Scientist: A phenylalanine sits just beyond a short helix at the binding site of our target, a cupin type-2 domain-containing protein from Actinomycetes.

The target sequence is: MVVAVDADGKSFVASDETIPDTGCLWIDDPKTNQAWLDTIDAQRIFRPAQPPVGGAAWYLSELPARKGMQSDDNAAPGMDSRGFHVTKTVDFVFILRGTVLLDLDRDTVELNGGDAVVLQGANHAWRNPTDGPARLLDVLMSRSK

The starting minibinder is: METYVFPSLTGDPNDVYVLTVPEDADPLELYKVAYKIASAPLEEQEKLVEEYLEEARKKNPDVTLKFYPGNFMLFI

The two are predicted to dock like this:
Amino acid sequence: MVVAVDADGKSFVASDETIPDTGCLWIDDPKTNQAWLDTIDAQRIFRPAQPPVGGAAWYLSELPARKGMQSDDNAAPGMDSRGFHVTKTVDFVFILRGTVLLDLDRDTVELNGGDAVVLQGANHAWRNPTDGPARLLDVLMSRSK
Amino acid sequence: METYVFPSLTGDPNDVYVLTVPEDADPLELYKVAYKIASAPLEEQEKLVEEYLEEARKKNPDVTLKFYPGNFMLFI
Repeated sequence: MVVAVDADGKSFVASDETIPDTGCLWIDDPKTNQAWLDTIDAQRIFRPAQPPVGGAAWYLSELPARKGMQSDDNAAPGMDSRGFHVTKTVDFVFILRGTVLLDLDRDTVELNGGDAVVLQGANHAWRNPTDGPARLLDVLMSRSK
Repeated sequence: METYVFPSLTGDPNDVYVLTVPEDADPLELYKVAYKIASAPLEEQEKLVEEYLEEARKKNPDVTLKFYPGNFMLFI
């Protein structure tokens, strides 16, 4: 559900759609003139890799069973072969269901359903050591500057 | 260069494409390309990627479009 404010400054329901199980739920872009922001389907399909400068991104994520438990030599831009990466963001992460390992430079942390974590521009990687998927709710807030 | 991510709509929603393009690329035109690839039958998507890259690289040779199965959380 998306709530907006009309020309008279009154709140209303702009859209009410069933969200996918996994996807980008919303991109907050301070420029507000981007064509894909005119449709909710565009935001769910085609997203920037990081939130817009001064903006935010909201995800409903899945970490597949056994993800990161085997070597992966196809590193994406800005990642090492273990999936360690840094973003210029503050990340608010809630574990909806399942188990994840959060790998940091100095620690590895197990997180389970009901757990929350804040990442403050932290180098990290995600693993799932279990046979079932993990579900996460993620908000990435841009650290512009 | 700007980086964008889009899922396979006909495959596993955790399977993503990662597109890198010049900063001056039009996001609406990129969305149209992404939607065409993402909504195609799974067995046709690789060919559409190759066709896109062949044309896109005539204008900018640094354009990349790669498939990352099970990596929805890429960059997250």

How do they fit together?

Colleague: That phenylalanine is the target's F46. The binder's first strand runs alongside it, its helix leans against the target's I45 and F46, and its tail reaches toward Y59 and W126. All structures and binding effects here are computed, not measured.

Scientist: Take the starting binder as the current lead. Is predicted binding diminished in its L9E, D12E mutant?

Colleague: Yes, diminished. The binder's L9 rests against the target's I45, and glutamate loses that contact, while position 12 has no lasting partner either way. A charge probably suits this greasy spot poorly, though the two replacements aren't separated.

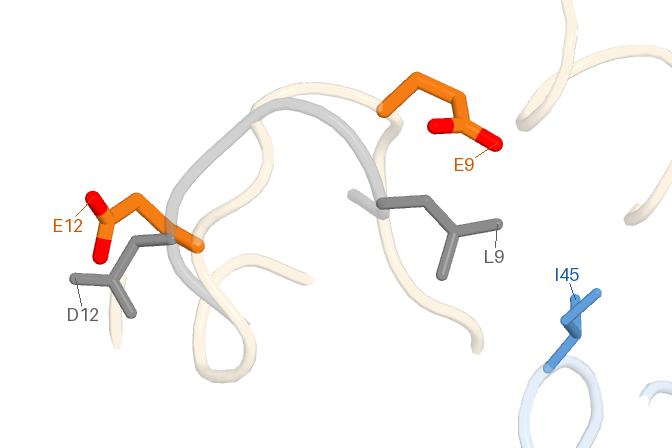
L9E and D12E near the target's I45, with old side chains gray, new ones orange and target residues blue. Throughout, dashed lines are the polar contacts of just the one model drawn; only those that persist from model to model count as bonds in the text.

Scientist: True or false: the L9E, L30A mutant is predicted to bind less tightly than the current lead.

Colleague: True, less tightly. The original leucines cover the target's I45 and F46, respectively. The mutant has no reliable placement, so I can only infer that giving up two hydrophobic side chains is costly.

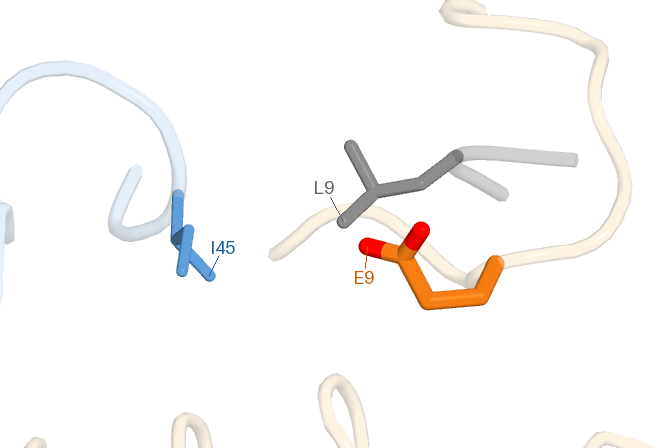
L9E beside the target's I45.

Scientist: Describe the predicted consequence of Y4I with L28A.

Colleague: Decline. The binder's Y4 lies across the target's F46, R47 and P48, whereas isoleucine only grazes F46. Neither residue at 28 holds a contact. The backbone hydrogen bonds from binder T3 and V5 to target A49 and R47 also disappear, suggesting that the ring helps seat the strand.

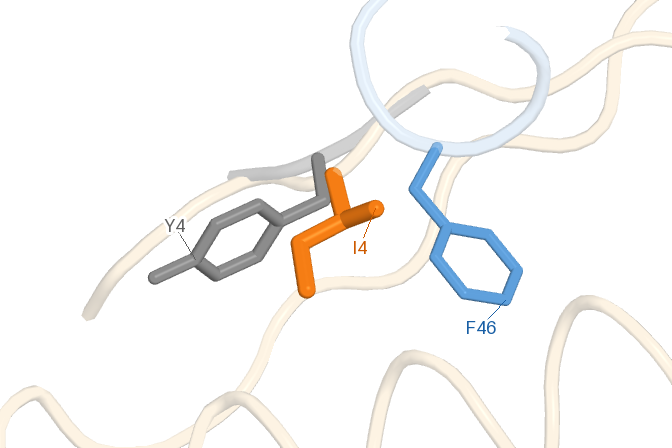
Y4I near the target's F46, with the old binder laid onto the new pose.

Scientist: Would L19I with I76S help or hurt?

Colleague: Hurt, and badly, in the prediction. The binder's L19 only brushes the target's F46. Its terminal I76 nestles against target Y59 and D138, with backbone hydrogen bonds to H85, H124 and W126. Serine may be too small and polar to hold the tail there, but the mutant's arrangement is uncertain and L19I could contribute.

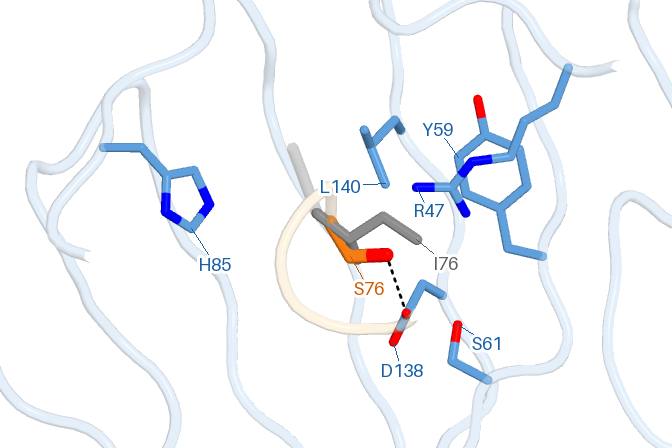
I76S among the target's Y59, H85, D138 and L140.

Scientist: Does Y35G diminish the modelled binding?

Colleague: Yes, it does. The binder's Y35 leans on the target's I45. Glycine has no side chain to offer and tends to loosen helices. Either could matter, since no dependable complex emerges.

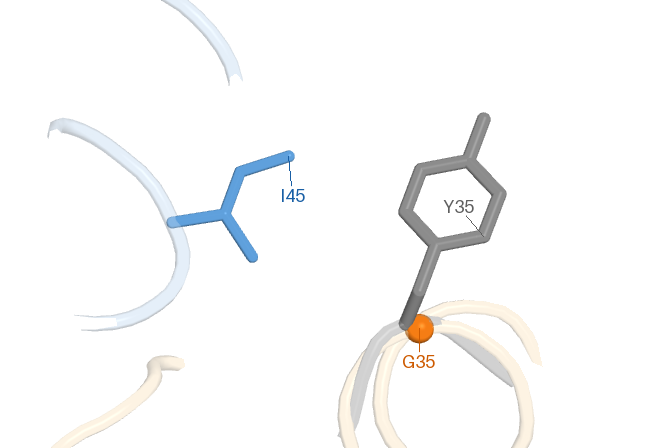
Y35G beside the target's I45.

Scientist: True or false: P7F with F72Q binds less tightly than the current lead.

Colleague: True, far less tightly by the prediction. The binder's P7 touches the target's I45, and F72 fits among target T22, G23, Y59 and S61. Glutamine might fill that hollow poorly, or the new ring at 7 might crowd the strand. Without a trustworthy pose, I can't divide the blame.

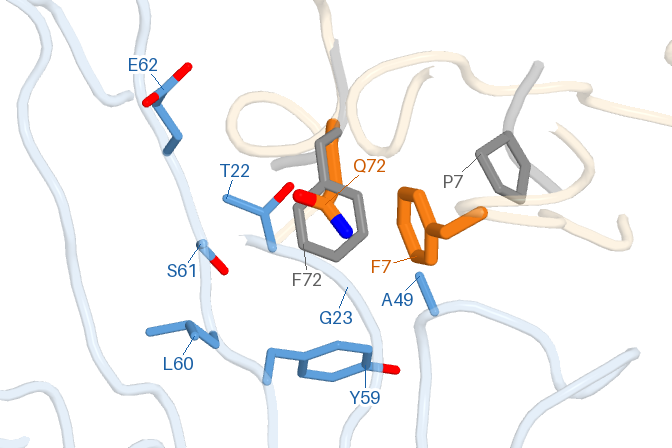
F72Q and P7F, with the target's T22, G23, Y59 and S61.

Scientist: A verdict on the expected effect of L28K?

Colleague: Improvement. Leucine at this position on the binder's helix has no regular partner, while lysine reaches the target's D38 and forms a salt bridge. The gain plausibly comes from putting a positive charge beside an available acid. This mutant becomes the current lead.

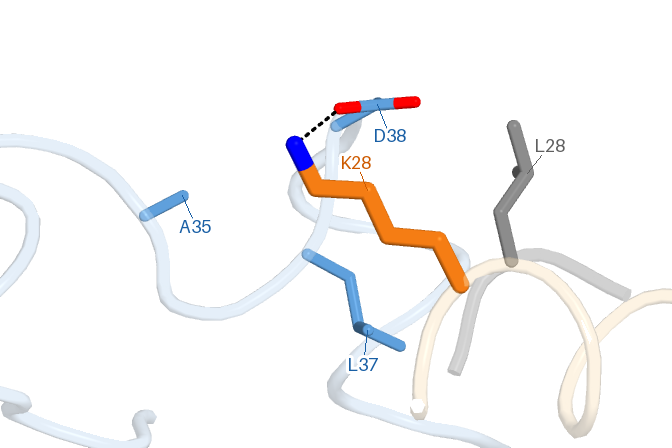
L28K near the target's L37 and D38.

Scientist: On that background, would L30A with Y35R help or hurt?

Colleague: It's predicted to hurt greatly. Alanine at binder position 30 still touches the target's F46, but arginine at 35 only skims D41 and I45, where tyrosine sat against I45. Binder L19 also loses F46, and Y31 loses I45. The helix may sit less snugly, though neither replacement is isolated.

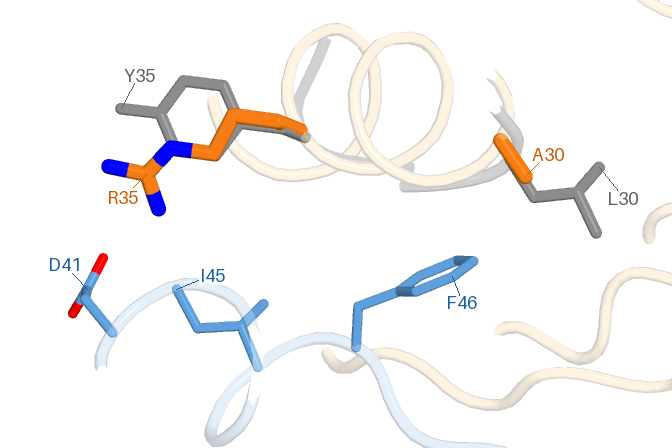
L30A and Y35R with the target's D41, I45 and F46.

Scientist: Is predicted binding diminished in the P7K, Y35R mutant?

Colleague: No, it is greatly enhanced. The binder's P7 simply touches the target's I45. Lysine keeps that contact, hydrogen-bonds to target T22 through both its side chain and backbone, and adds a backbone hydrogen bond with I45. Unlike proline, it has an amide hydrogen to donate, which may extend the strand pairing.

The binder's R35 meanwhile takes over the tyrosine's contact with I45 and forms a salt bridge with target D41. Binder P13 and N14 also gain hydrogen bonds to T22. The credit belongs to the pair, and this mutant, which retains L28K, becomes the current lead.

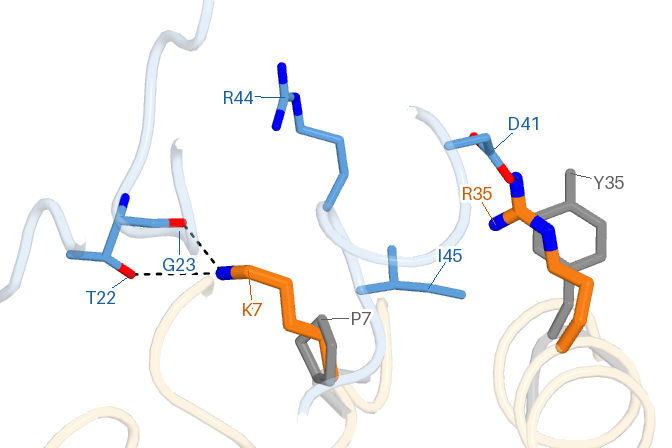
P7K and Y35R with the target's T22, D41 and I45.

Scientist: True or false: adding A34L and N71S weakens the computed binding.

Colleague: True, by a wide margin. Yet binder position 34 still touches the target's F46, and 71 still hydrogen-bonds to its K67, so those contacts don't explain the drop. Binder R35 does lose I45, and P13 its bond to T22. Perhaps the larger leucine nudges the helix away.

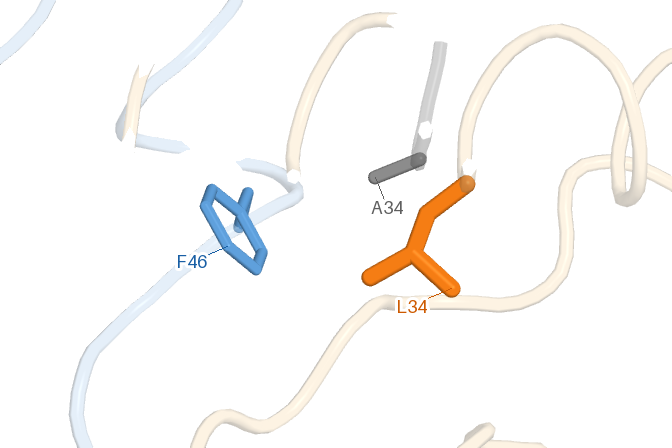
A34L beside the target's F46.

Scientist: And V5F?

Colleague: Decline, and a steep one as modelled. Phenylalanine keeps the valine's backbone bond and contact with the target's R47, and even reaches A49. However, binder K7 loses its close fit against I45, and P13 and N14 lose their bonds to target T22. I infer that extra bulk here disturbs the neighboring interface.

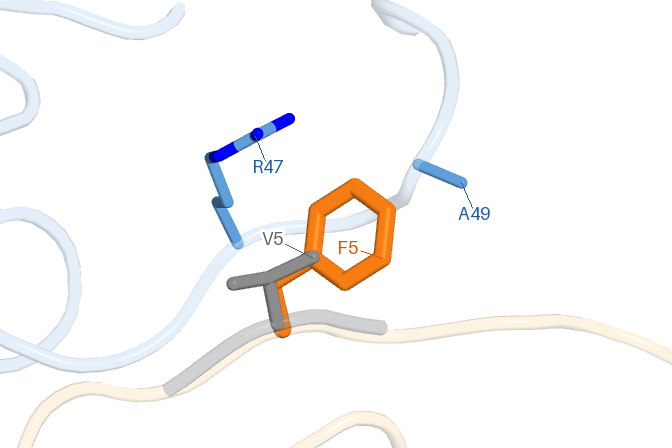
V5F with the target's R47 and A49.

Scientist: Would Y31A help or hurt?

Colleague: Hurt, the prediction says. In the current lead, the binder's Y31 hydrogen-bonds to the target's D41 and spans A42, I45 and F46. Alanine keeps F46 and picks up L37 but loses the rest. Tyrosine seems suited to a patch where an acid borders hydrophobic residues.

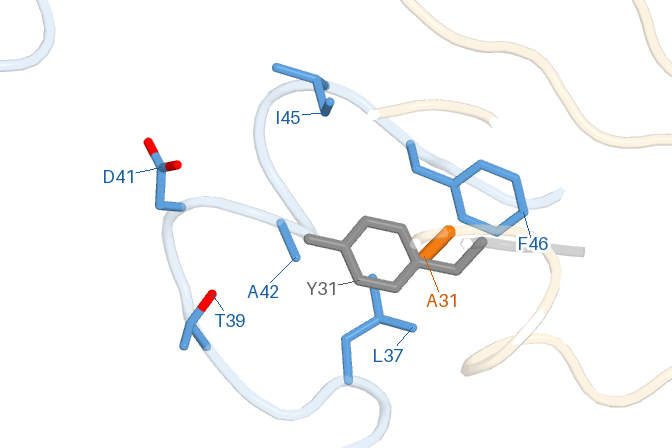
Y31A among the target's L37, D41, A42, I45 and F46.

Scientist: Is expected binding diminished by K7F?

Colleague: Yes, sharply. Phenylalanine preserves the backbone bond and contact with the target's I45, but the lysine's hydrogen bonds to T22 vanish, as do those from binder P13 and N14. So replacing proline with any amide donor doesn't appear to be enough. The lysine's polar tip probably organizes the contacts around T22.

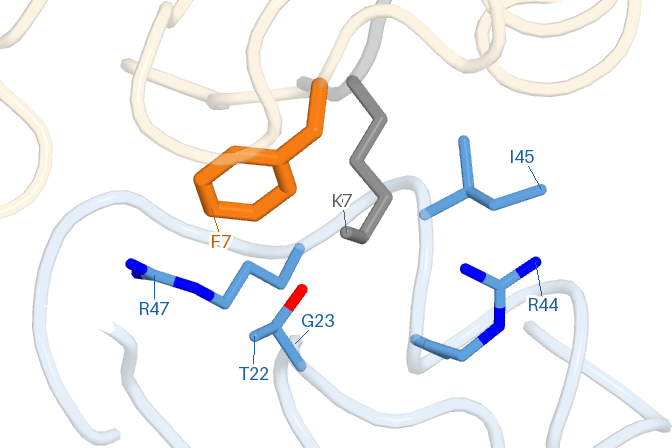
K7F near the target's T22 and I45.

Scientist: True or false: the T3V mutant binds less tightly than the current lead.

Colleague: False; predicted binding is roughly equal. Both residues touch the target's A49 and form a backbone hydrogen bond with it. They have similar branched shapes, so the threonine's hydroxyl looks dispensable. The current lead stays, with T3.

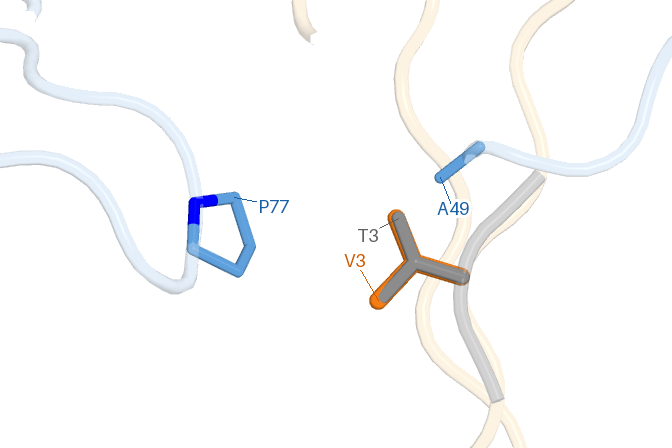
T3V with the target's A49 and P77.

Scientist: Give me a verdict on P27E with F72L.

Colleague: Decline, as computed. Binder position 27 trades its contact with the target's L37 for a contact and hydrogen bond with W36. Leucine at 72 keeps target T22, S61 and the backbone bond to R47, and gains E62, but gives up G23 and Y59. Binder P13 and N14 also lose their bonds to T22. A ring may fill this hollow better, though either replacement could be responsible.

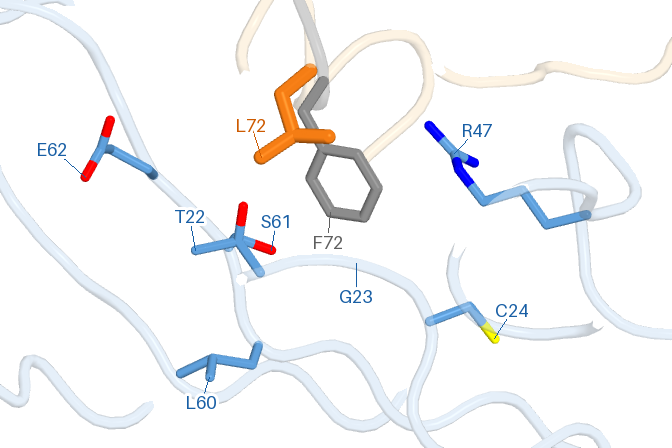
F72L among the target's T22, G23, R47, S61 and E62.

Scientist: Would F6S with Y31F help or hurt?

Colleague: It's expected to hurt severely. Serine removes the binder ring that lies against the target's F46, and phenylalanine at 31 lacks the hydroxyl for bonding to D41. The mutant finds no convincing placement. Since the more drastic Y31A costs less, I suspect F6S, but it isn't tested alone.

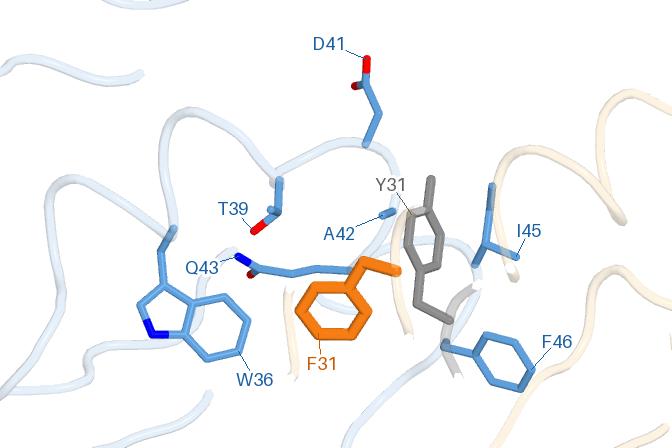
Y31F near the target's D41, A42, I45 and F46.

Scientist: Does M73N diminish predicted binding?

Colleague: Yes, greatly. The binder's M73 reaches among the target's S61, E62, L63, W126 and L136. Asparagine sits instead by M79, G83, A125 and W126, with hydrogen bonds to H85 and the W126 backbone. Those new bonds apparently can't make up for a flexible hydrophobic side chain in the original pocket.

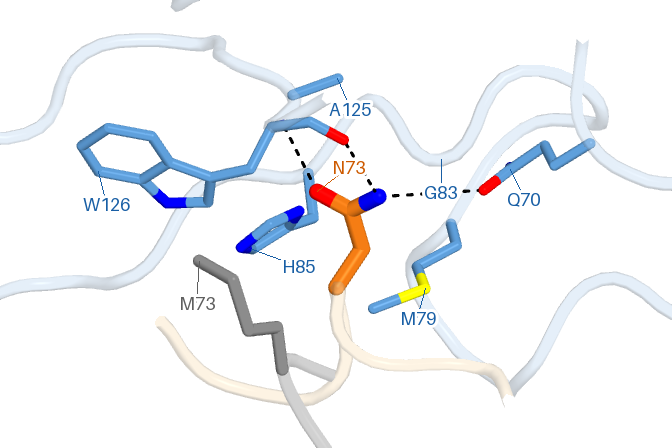
M73N near the target's M79, H85 and W126, with the old binder laid onto the new pose.

Scientist: True or false: F6H with N71E binds less tightly than the current lead.

Colleague: True, and the predicted loss is large. The binder's F6 touches the target's F46, and N71 hydrogen-bonds to its K67. Glutamate might seem a good partner for that lysine, but no credible pose emerges to show it. Histidine may be too polar beside F46, which would fit the F6S result, although both come with a second replacement.

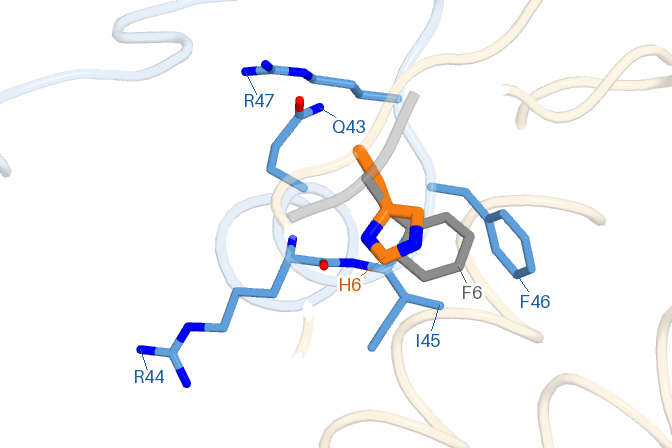
F6H near the target's I45, F46 and R47.

Scientist: Which design comes out best overall?

Colleague: The one carrying P7K, L28K and Y35R. It has a confidently modelled interface and is predicted to bind far better than the start.

Its sequence is: METYVFKSLTGDPNDVYVLTVPEDADPKELYKVARKIASAPLEEQEKLVEEYLEEARKKNPDVTLKFYPGNFMLFI

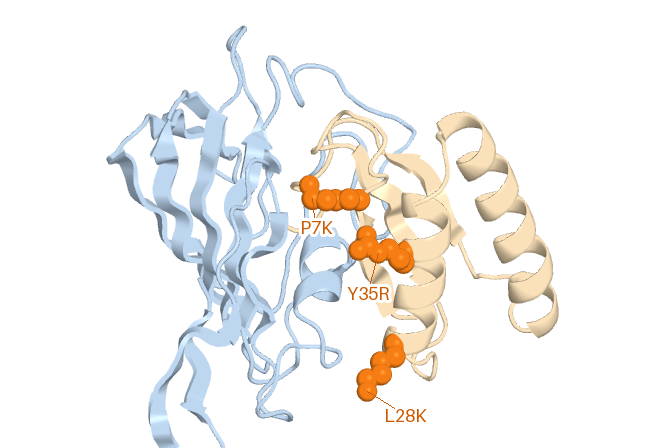
The final complex, with the target pale blue, the binder pale orange and the side chains that differ from the start as orange spheres.

Scientist: So what does this target want from a binder?

Colleague: The predictions favor a strand that pairs through its backbone with the target's I45, R47 and A49. On that strand, binder position 3 accepts threonine or valine, 5 prefers compact valine to phenylalanine, and 7 does best with lysine reaching the target's T22.

They favor hydrophobic cover over the target's I45 and F46, most clearly from the binder's Y31. Its Y4, F6, L9, L30 and A34 also look worth keeping, though that evidence comes from paired replacements. Along the helix, lysine at 28 meets the target's D38, and arginine at 35 meets D41 when accompanied by K7 and L30.

In the binder's tail, they favor methionine at 73 and, less certainly, phenylalanine at 72 and isoleucine at 76. They argue against making those tail residues polar, putting phenylalanine at 5 or 7, or stripping the side chains from 31 and 35.